A minibinder against a bacterial response regulator

The target is a bacterial two-component transcriptional regulator of the winged helix family.

Target sequence: MRIAVLDDDLLLLEQIKGTLECHQHVCHTFADGTSLLQALRQETFDLLLVDWHLPDMEGTDVVQTVRNTHGMLPPILFITRRNDERDVVEALSRGADDFMSKPLRMGELVARTTALLRRAFPQSMGARLDFGAYRFDAEQRTLQLHGEAIGLKHREYELALFLFRNAGRLLSRTHLREAVWGDATDTPSRSLDTHMSRLRSKLELTEANGYTITAVYGVGYRLDAVPLQPPQGAGAHSTERFTERSDLLPQMETS

Starting binder sequence: SEELEFLMKYYGFNKADMLAVLKMKLEWTEEDIEEFRRLGYGGEGQRIFGIQRRFVKRLIEEIEA

The predicted pose of the binder on its target:
Amino acid sequence: MRIAVLDDDLLLLEQIKGTLECHQHVCHTFADGTSLLQALRQETFDLLLVDWHLPDMEGTDVVQTVRNTHGMLPPILFITRRNDERDVVEALSRGADDFMSKPLRMGELVARTTALLRRAFPQSMGARLDFGAYRFDAEQRTLQLHGEAIGLKHREYELALFLFRNAGRLLSRTHLREAVWGDATDTPSRSLDTHMSRLRSKLELTEANGYTITAVYGVGYRLDAVPLQPPQGAGAHSTERFTERSDLLPQMETS
Amino acid sequence: SEELEFLMKYYGFNKADMLAVLKMKLEWTEEDIEEFRRLGYGGEGQRIFGIQRRFVKRLIEEIEA
Repeated sequence: MRIAVLDDDLLLLEQIKGTLECHQHVCHTFADGTSLLQALRQETFDLLLVDWHLPDMEGTDVVQTVRNTHGMLPPILFITRRNDERDVVEALSRGADDFMSKPLRMGELVARTTALLRRAFPQSMGARLDFGAYRFDAEQRTLQLHGEAIGLKHREYELALFLFRNAGRLLSRTHLREAVWGDATDTPSRSLDTHMSRLRSKLELTEANGYTITAVYGVGYRLDAVPLQPPQGAGAHSTERFTERSDLLPQMETS
Repeated sequence: SEELEFLMKYYGFNKADMLAVLKMKLEWTEEDIEEFRRLGYGGEGQRIFGIQRRFVKRLIEEIEA
């Protein structure tokens, strides 16, 4: 999972980063609120860890700004030395999902991170391989559309599977590169756009096949589940696209 | 309350959908209380979960009133 950590204590940032990376996360650290908010204009994360006192603003203002511009996702874990009831209530009122007091127990931080991610992204977890007309095979690393095999290179398979397991989510180019290639040095941004163009064609991502891919200018891509065409004249939108349960994506509903 | 109105705004939900989300968050808080007790994280963490539980319950009651 891709996690942003905002705290002006550089030693604590390195400790949190080391701990979370030992648990297979990728951490990006920020020392002030402005730098995180600027990154969020073009980057996506699975979780934000936010400190209360920052050199340039209050952490509660960061949380409120993220909620006003990004809605319910990503989940936000608020951390601080302040822990009286009034402080906890204020953080929650601004849109924080969870709260921890300093000093941090790193085992507890990992457990809270795991819980938040599981609740926010239940479809990204586990071994799902079947997506309507699309069927992935993990051992052979193959994909079938309507039972017909699609020839995919290794990275094309990995990118396709990642997109399908995250259907409905806007994923920034940097997020996609890190998730599929592990770092930015293996794949330039231009190369990602080329891969996406190839996948759109090879996978026949059309409404008729139940999934479409949208490029979001300046940010990245979103794969959307689309209802299979109902009988002619129905005009129904998919009630199964996005599912109402745990859909915390107001941007998806309106954009 | 202003808190409820702000949360409903960023969710884009009416009161019924907001109520469903709050009930789910209450269940998650109850699960966390039990899980983190089993893991040995008591004291301060349990106190903070108690505050979270009361907060969510208050908003639920406000909608249902």

The target's site is largely helical. A nonpolar patch of Val88, Val89, Leu92 and Phe99 is accompanied by acidic Glu85, Asp97 and Asp98 and by basic Arg105, Arg112 and Arg119. The 65-residue binder meets this surface with three helices. All structures and binding effects described here are computed; none is measured. Each design is made from the current lead, initially the starting binder.

The first design carries R54P in the binder's third helix, where Arg54 forms a salt bridge with target Glu85. The prediction is that binding is sharply down. No reliable bound arrangement emerges. Proline removes the charge and probably distorts the helix too.

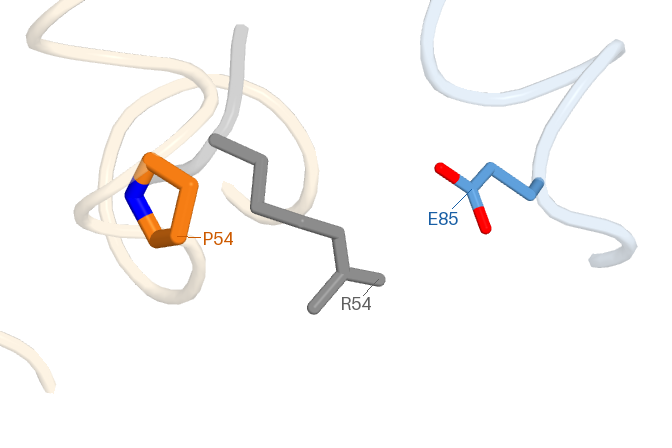
R54P laid onto the earlier pose near target Glu85, with the old side chain gray, the new one orange and target residues blue. Throughout, dashed lines are the polar contacts of just the one model drawn; only those that persist from model to model count as bonds in the text.

The swap E44S shortens a third-helix glutamate that hydrogen-bonds to target Asn83. Compared with the current lead, this binder shows a large loss of predicted affinity. Its placement is uncertain, but serine may be too short to keep the bond.

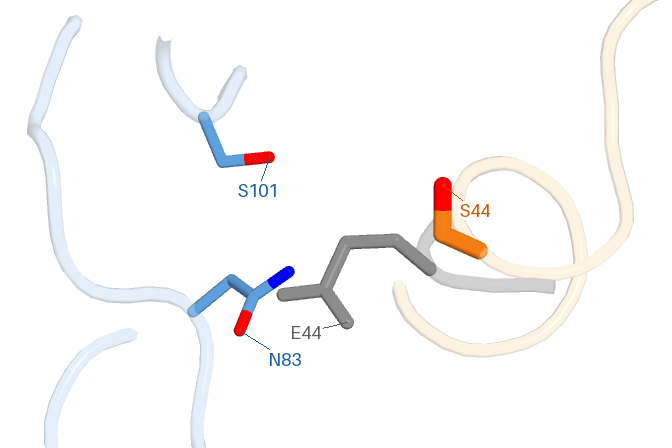
E44S with target Asn83 and Ser101.

E44H offers target Asn83 a larger polar partner in place of the same glutamate. This swap is predicted to strongly disfavor binding. His44 finds no lasting contact, and binder Glu3 loses its hydrogen bond to target Ser93. Polarity alone seems insufficient without glutamate's shape or charge.

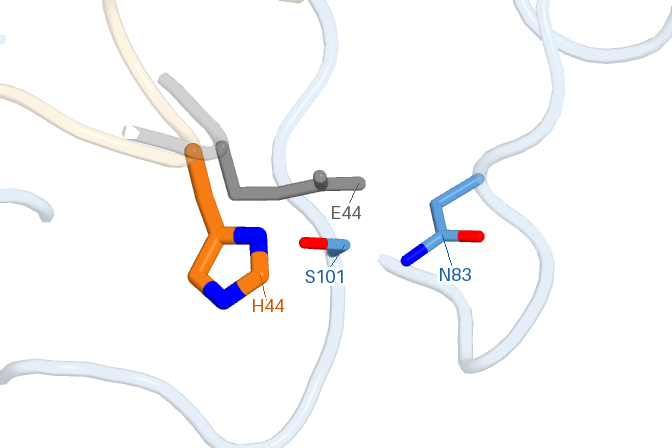
E44H with target Asn83 and Ser101.

The next design combines Y41H, R47H and I51N. The binder's loop residue Tyr41 lies against target Arg105, Gly107 and Glu108 and bonds to the Glu108 backbone. In the third helix, Arg47 bonds to the backbone of target Asn83, and Ile51 touches target Glu85 and Val88. With these swaps, the modelled association seems to deteriorate greatly. No dependable complex results. Lost packing and reach are plausible causes, though no single swap can be blamed.

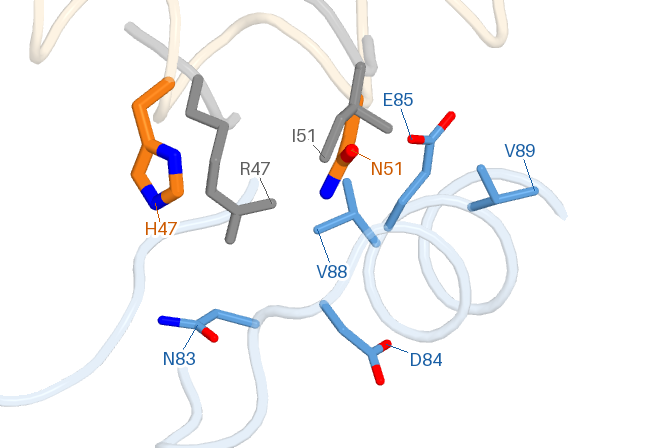
I51N and R47H laid onto the earlier pose, near target Asn83, Glu85 and Val88.

F6Y, E44T and F55Y come together. First-helix Phe6 rests on target Gln64 and Arg94, Glu44 bonds to target Asn83, and third-helix Phe55 covers target Val89, Leu92 and Ser93. If these swaps were made, binding would be expected to suffer severely. The binder cannot be placed with confidence. Losing Glu44 may be explanation enough, so the tyrosines cannot be judged separately.

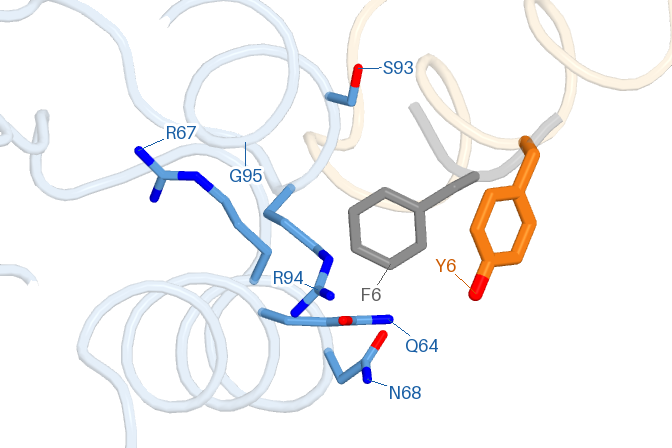
F6Y laid onto the earlier pose, near target Gln64, Ser93 and Arg94.

Q52R replaces a third-helix glutamine that touches target Leu92 and hydrogen-bonds to target Asp98. Relative to the current lead, it strengthens the predicted association. Arg52 keeps the packing and forms a salt bridge with Asp98, while binder Glu44 gains packing against target Asn83. The new charge pair probably outweighs repulsion from nearby target Arg112 and Arg119. This design becomes the current lead.

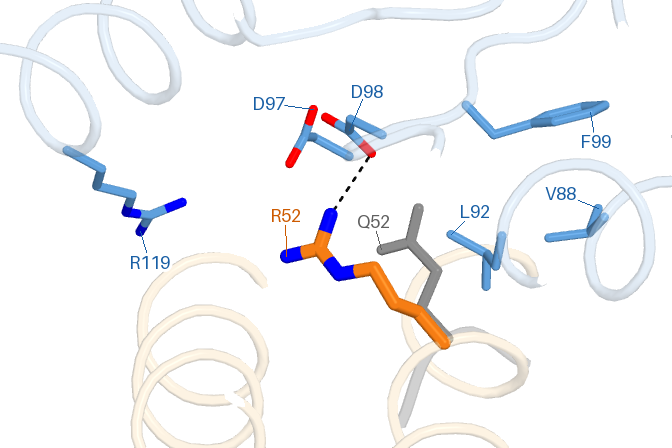
Q52R with target Leu92, Asp98 and Arg119.

Another design joins F13W, G40E and R52Y. In the binder's loops, Phe13 contacts target Met72 and Gly40 grazes target Arg105, while helical Arg52 pairs with target Asp98. The computed verdict is that binding is far down. No clear binding geometry is found. Tyrosine cannot keep the salt bridge, although either loop swap could also contribute.

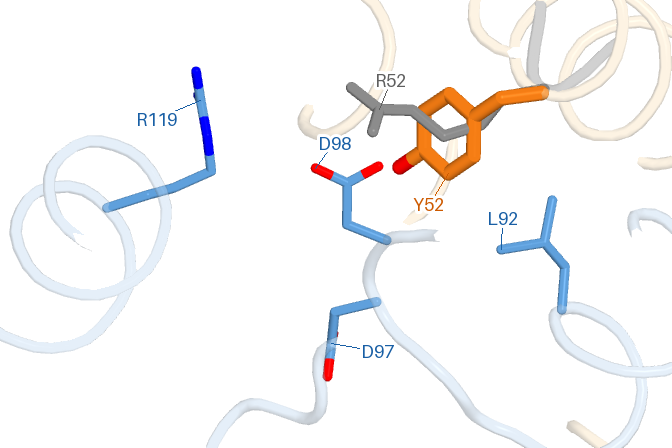
R52Y with target Leu92, Asp97, Asp98 and Arg119.

E44V puts a branched, nonpolar side chain where glutamate both touches and bonds to target Asn83. Against the current lead, the binder shows a steep loss of predicted affinity. Its new contacts are uncertain. Like serine and histidine, valine lacks the extended carboxylate that this position appears to need.

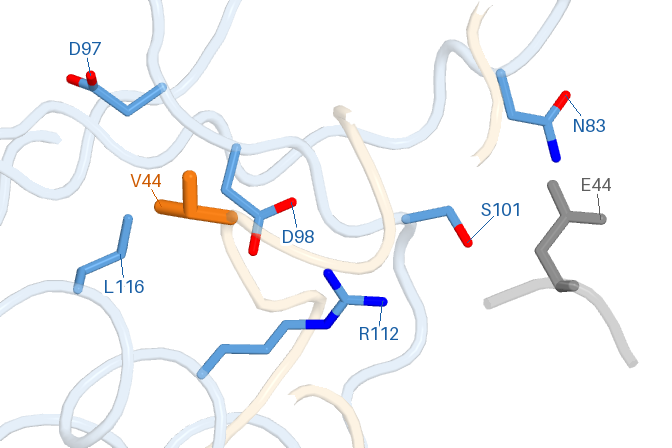
E44V laid onto the earlier pose, near target Asn83, Ser101 and Arg112.

L39Y, R54V and F55N alter two helices. Second-helix Leu39 only brushes target Ala111, whereas Arg54 pairs with target Glu85 and Phe55 covers target Val89, Leu92 and Ser93. Together the swaps heavily disfavor modelled binding. No trustworthy placement remains, plausibly because a salt bridge and an aromatic contact are removed at once.

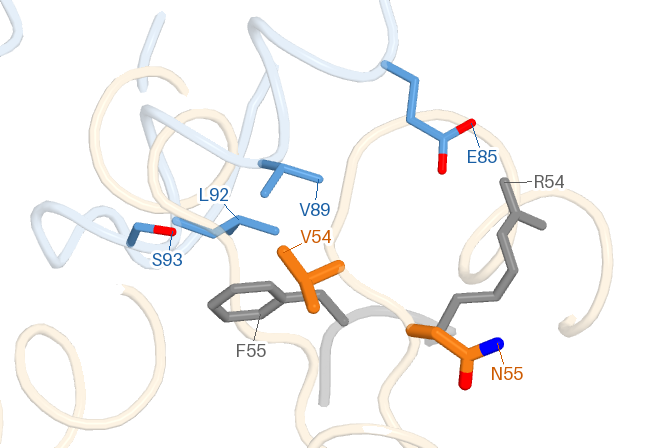
F55N and R54V laid onto the earlier pose, near target Glu85, Val89, Leu92 and Ser93.

D32K reverses the charge of a second-helix aspartate that forms a salt bridge with target Arg119. With this swap, the predicted association seems to worsen drastically. The complex is poorly defined, but the likely cause is that attraction to the arginine becomes repulsion.

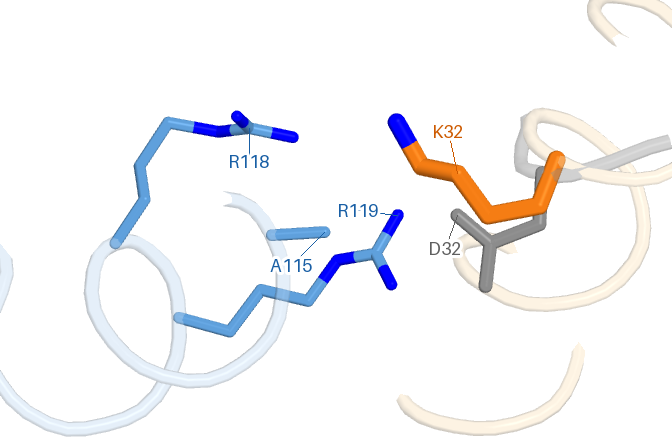
D32K laid onto the earlier pose, near target Ala115, Arg118 and Arg119.

D32G, F36Y and F49L address the same region. Binder Asp32 pairs with target Arg119, second-helix Phe36 lies on target Glu108, Ala111 and Arg112, and third-helix Phe49 also meets that Arg112. Were these swaps made, binding would be badly compromised, by prediction. No convincing arrangement appears. The lost charge and altered packing may both matter, and glycine may loosen the helix.

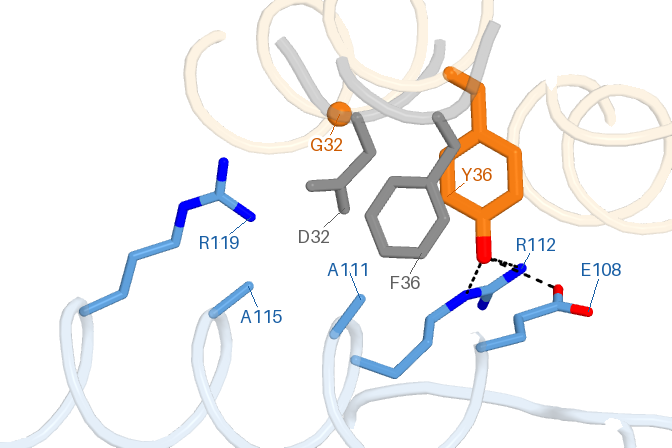
F36Y and D32G with target Glu108, Ala111, Arg112 and Arg119.

A20M enlarges a second-helix alanine that has no persistent target contact. Relative to the current lead, it greatly weakens the computed association. The binder's position becomes uncertain, and the contacts do not explain why.

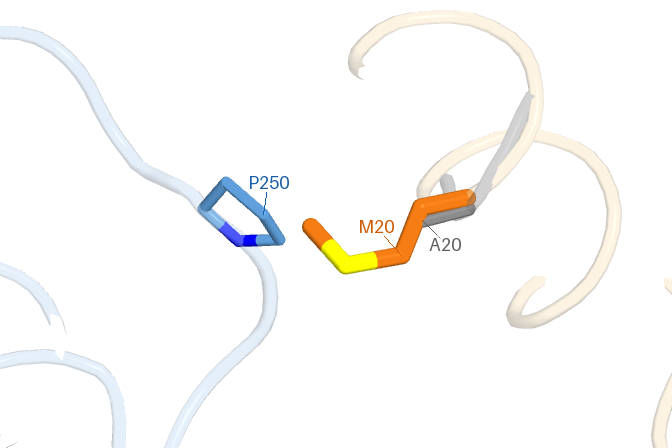
A20M laid onto the earlier pose, near target Pro250.

F6R changes a first-helix phenylalanine that, in the current lead, makes no consistent contact with the target. The prediction here is that binding is up. Arg6 hydrogen-bonds to both the backbone and the side chain of target Ser93, while binder Glu3 loses its bond to that serine. A long hydrogen-bond donor apparently suits this polar spot, despite the like charge of target Arg94. The swap joins Q52R in the current lead.

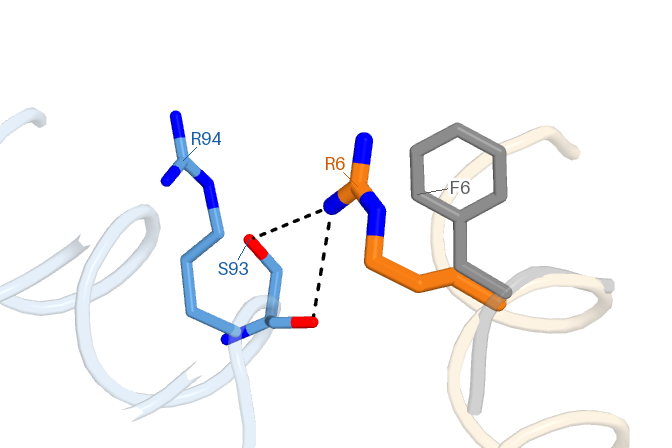
F6R with target Ser93 and Arg94.

Y10L, M24I and G45S place one swap in each helix. Tyr10 lies against target Arg67, Asn68 and Arg94, Met24 has no stable target partner, and Gly45 skims target Glu108 and Arg112. Compared with the current lead, this binder shows a gain in predicted affinity. Leu10 keeps the Arg67 contact, Ile24 remains unengaged, and Ser45 hydrogen-bonds to target Arg105 and Glu108. Binder Arg6 trades its bond to the target Ser93 backbone for a salt bridge with target Glu90, while binder Glu3 and Leu7 settle against target Val89 and Ser93, respectively. The serine's bonds and the altered fit of the first helix may both help, but their effects cannot be separated. All three swaps are carried forward.

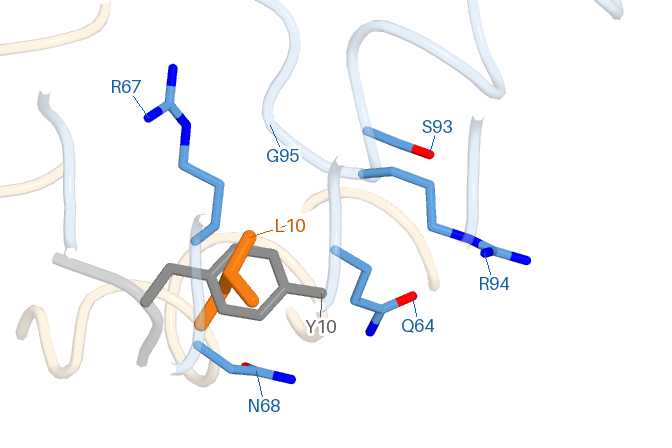
Y10L with target Arg67, Asn68 and Arg94.

I24V trims a second-helix side chain that has no regular contact with the target. It has an essentially neutral influence on predicted binding. Val24 likewise finds no partner, which probably explains the indifference, and the current lead stays.

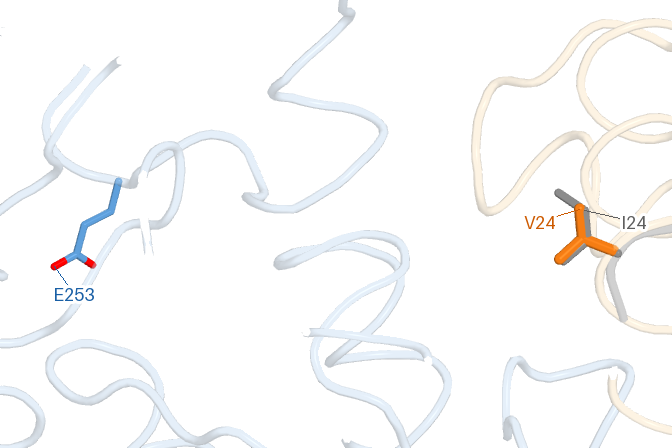
I24V with target Glu253.

I24G removes that unengaged side chain entirely. The modelled association seems to hold. Gly24 makes no lasting contact, and binder Glu3 loses its packing against target Val89 at no evident cost. The side chain at position 24 appears to contribute little, and the current lead keeps isoleucine.

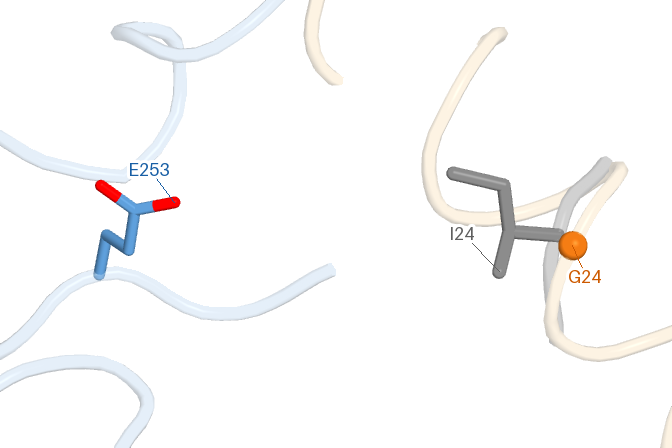
I24G with target Glu253.

G42D adds a negative charge at a loop glycine that lightly touches target Arg105. If it were made, binding would be expected to stay about the same. Asp42 still only grazes the arginine, suggesting that an opposite charge adds little unless it is positioned to pair. The swap is not kept.

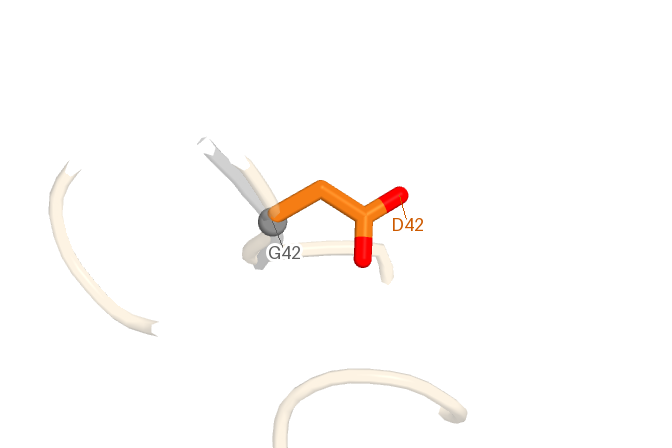
G42D, with no target residue close enough to be drawn.

L10I moves the branch point of a first-helix side chain resting on target Arg67. Relative to the current lead, it does not appreciably alter the predicted association. Ile10 touches target Arg94 as well as Arg67, so either aliphatic shape seems to fit. Leucine is retained.

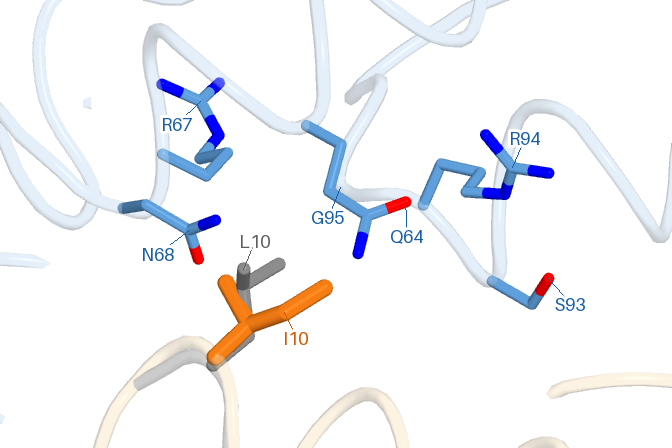
L10I with target Arg67 and Arg94.

The best design overall carries F6R, Y10L, M24I, G45S and Q52R. It is predicted to bind far better than the starting binder, and its interface is modelled with confidence.

Final binder sequence: SEELERLMKLYGFNKADMLAVLKIKLEWTEEDIEEFRRLGYGGESQRIFGIRRRFVKRLIEEIEA

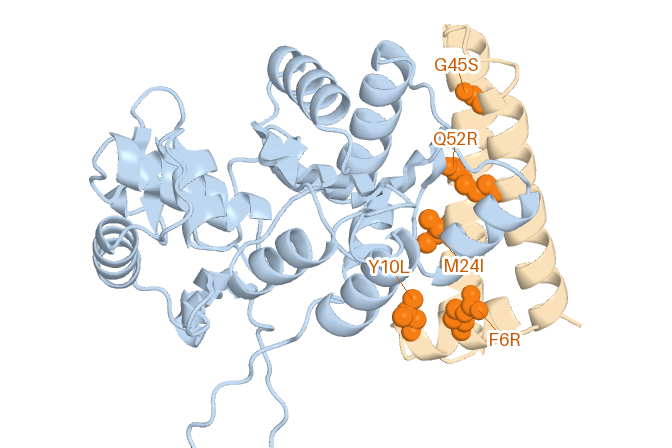
The final complex, with the target pale blue, the binder pale orange and side chains that differ from the start as orange spheres.

The predictions favor a binder that combines nonpolar packing with well-placed charges. On its third helix, Ile48, Ile51 and Phe55 cover target Phe99, Val88, Val89 and Leu92. Around them, the preferred residues are glutamate at 44 for target Asn83 and Ser101, arginine at 52 for target Asp98, and arginine at 54 for target Glu85. The binder's aromatic Phe36, Tyr41 and Phe49 lie along the target stretch from Arg105 to Arg112, while its acidic Glu31 and Asp32 meet target Arg119. Arginine is favored at binder position 6, beside target Glu90 and Ser93. Serine at 45 and an aliphatic residue at 10 also fit, though their benefit is seen only in combination.

The predictions argue against replacing binder Glu44, putting a positive charge at 32, introducing proline into the third helix, or enlarging Ala20 to methionine. Binder positions 24 and 42, which scarcely engage the target, tolerate the swaps tried alone but gain nothing from them.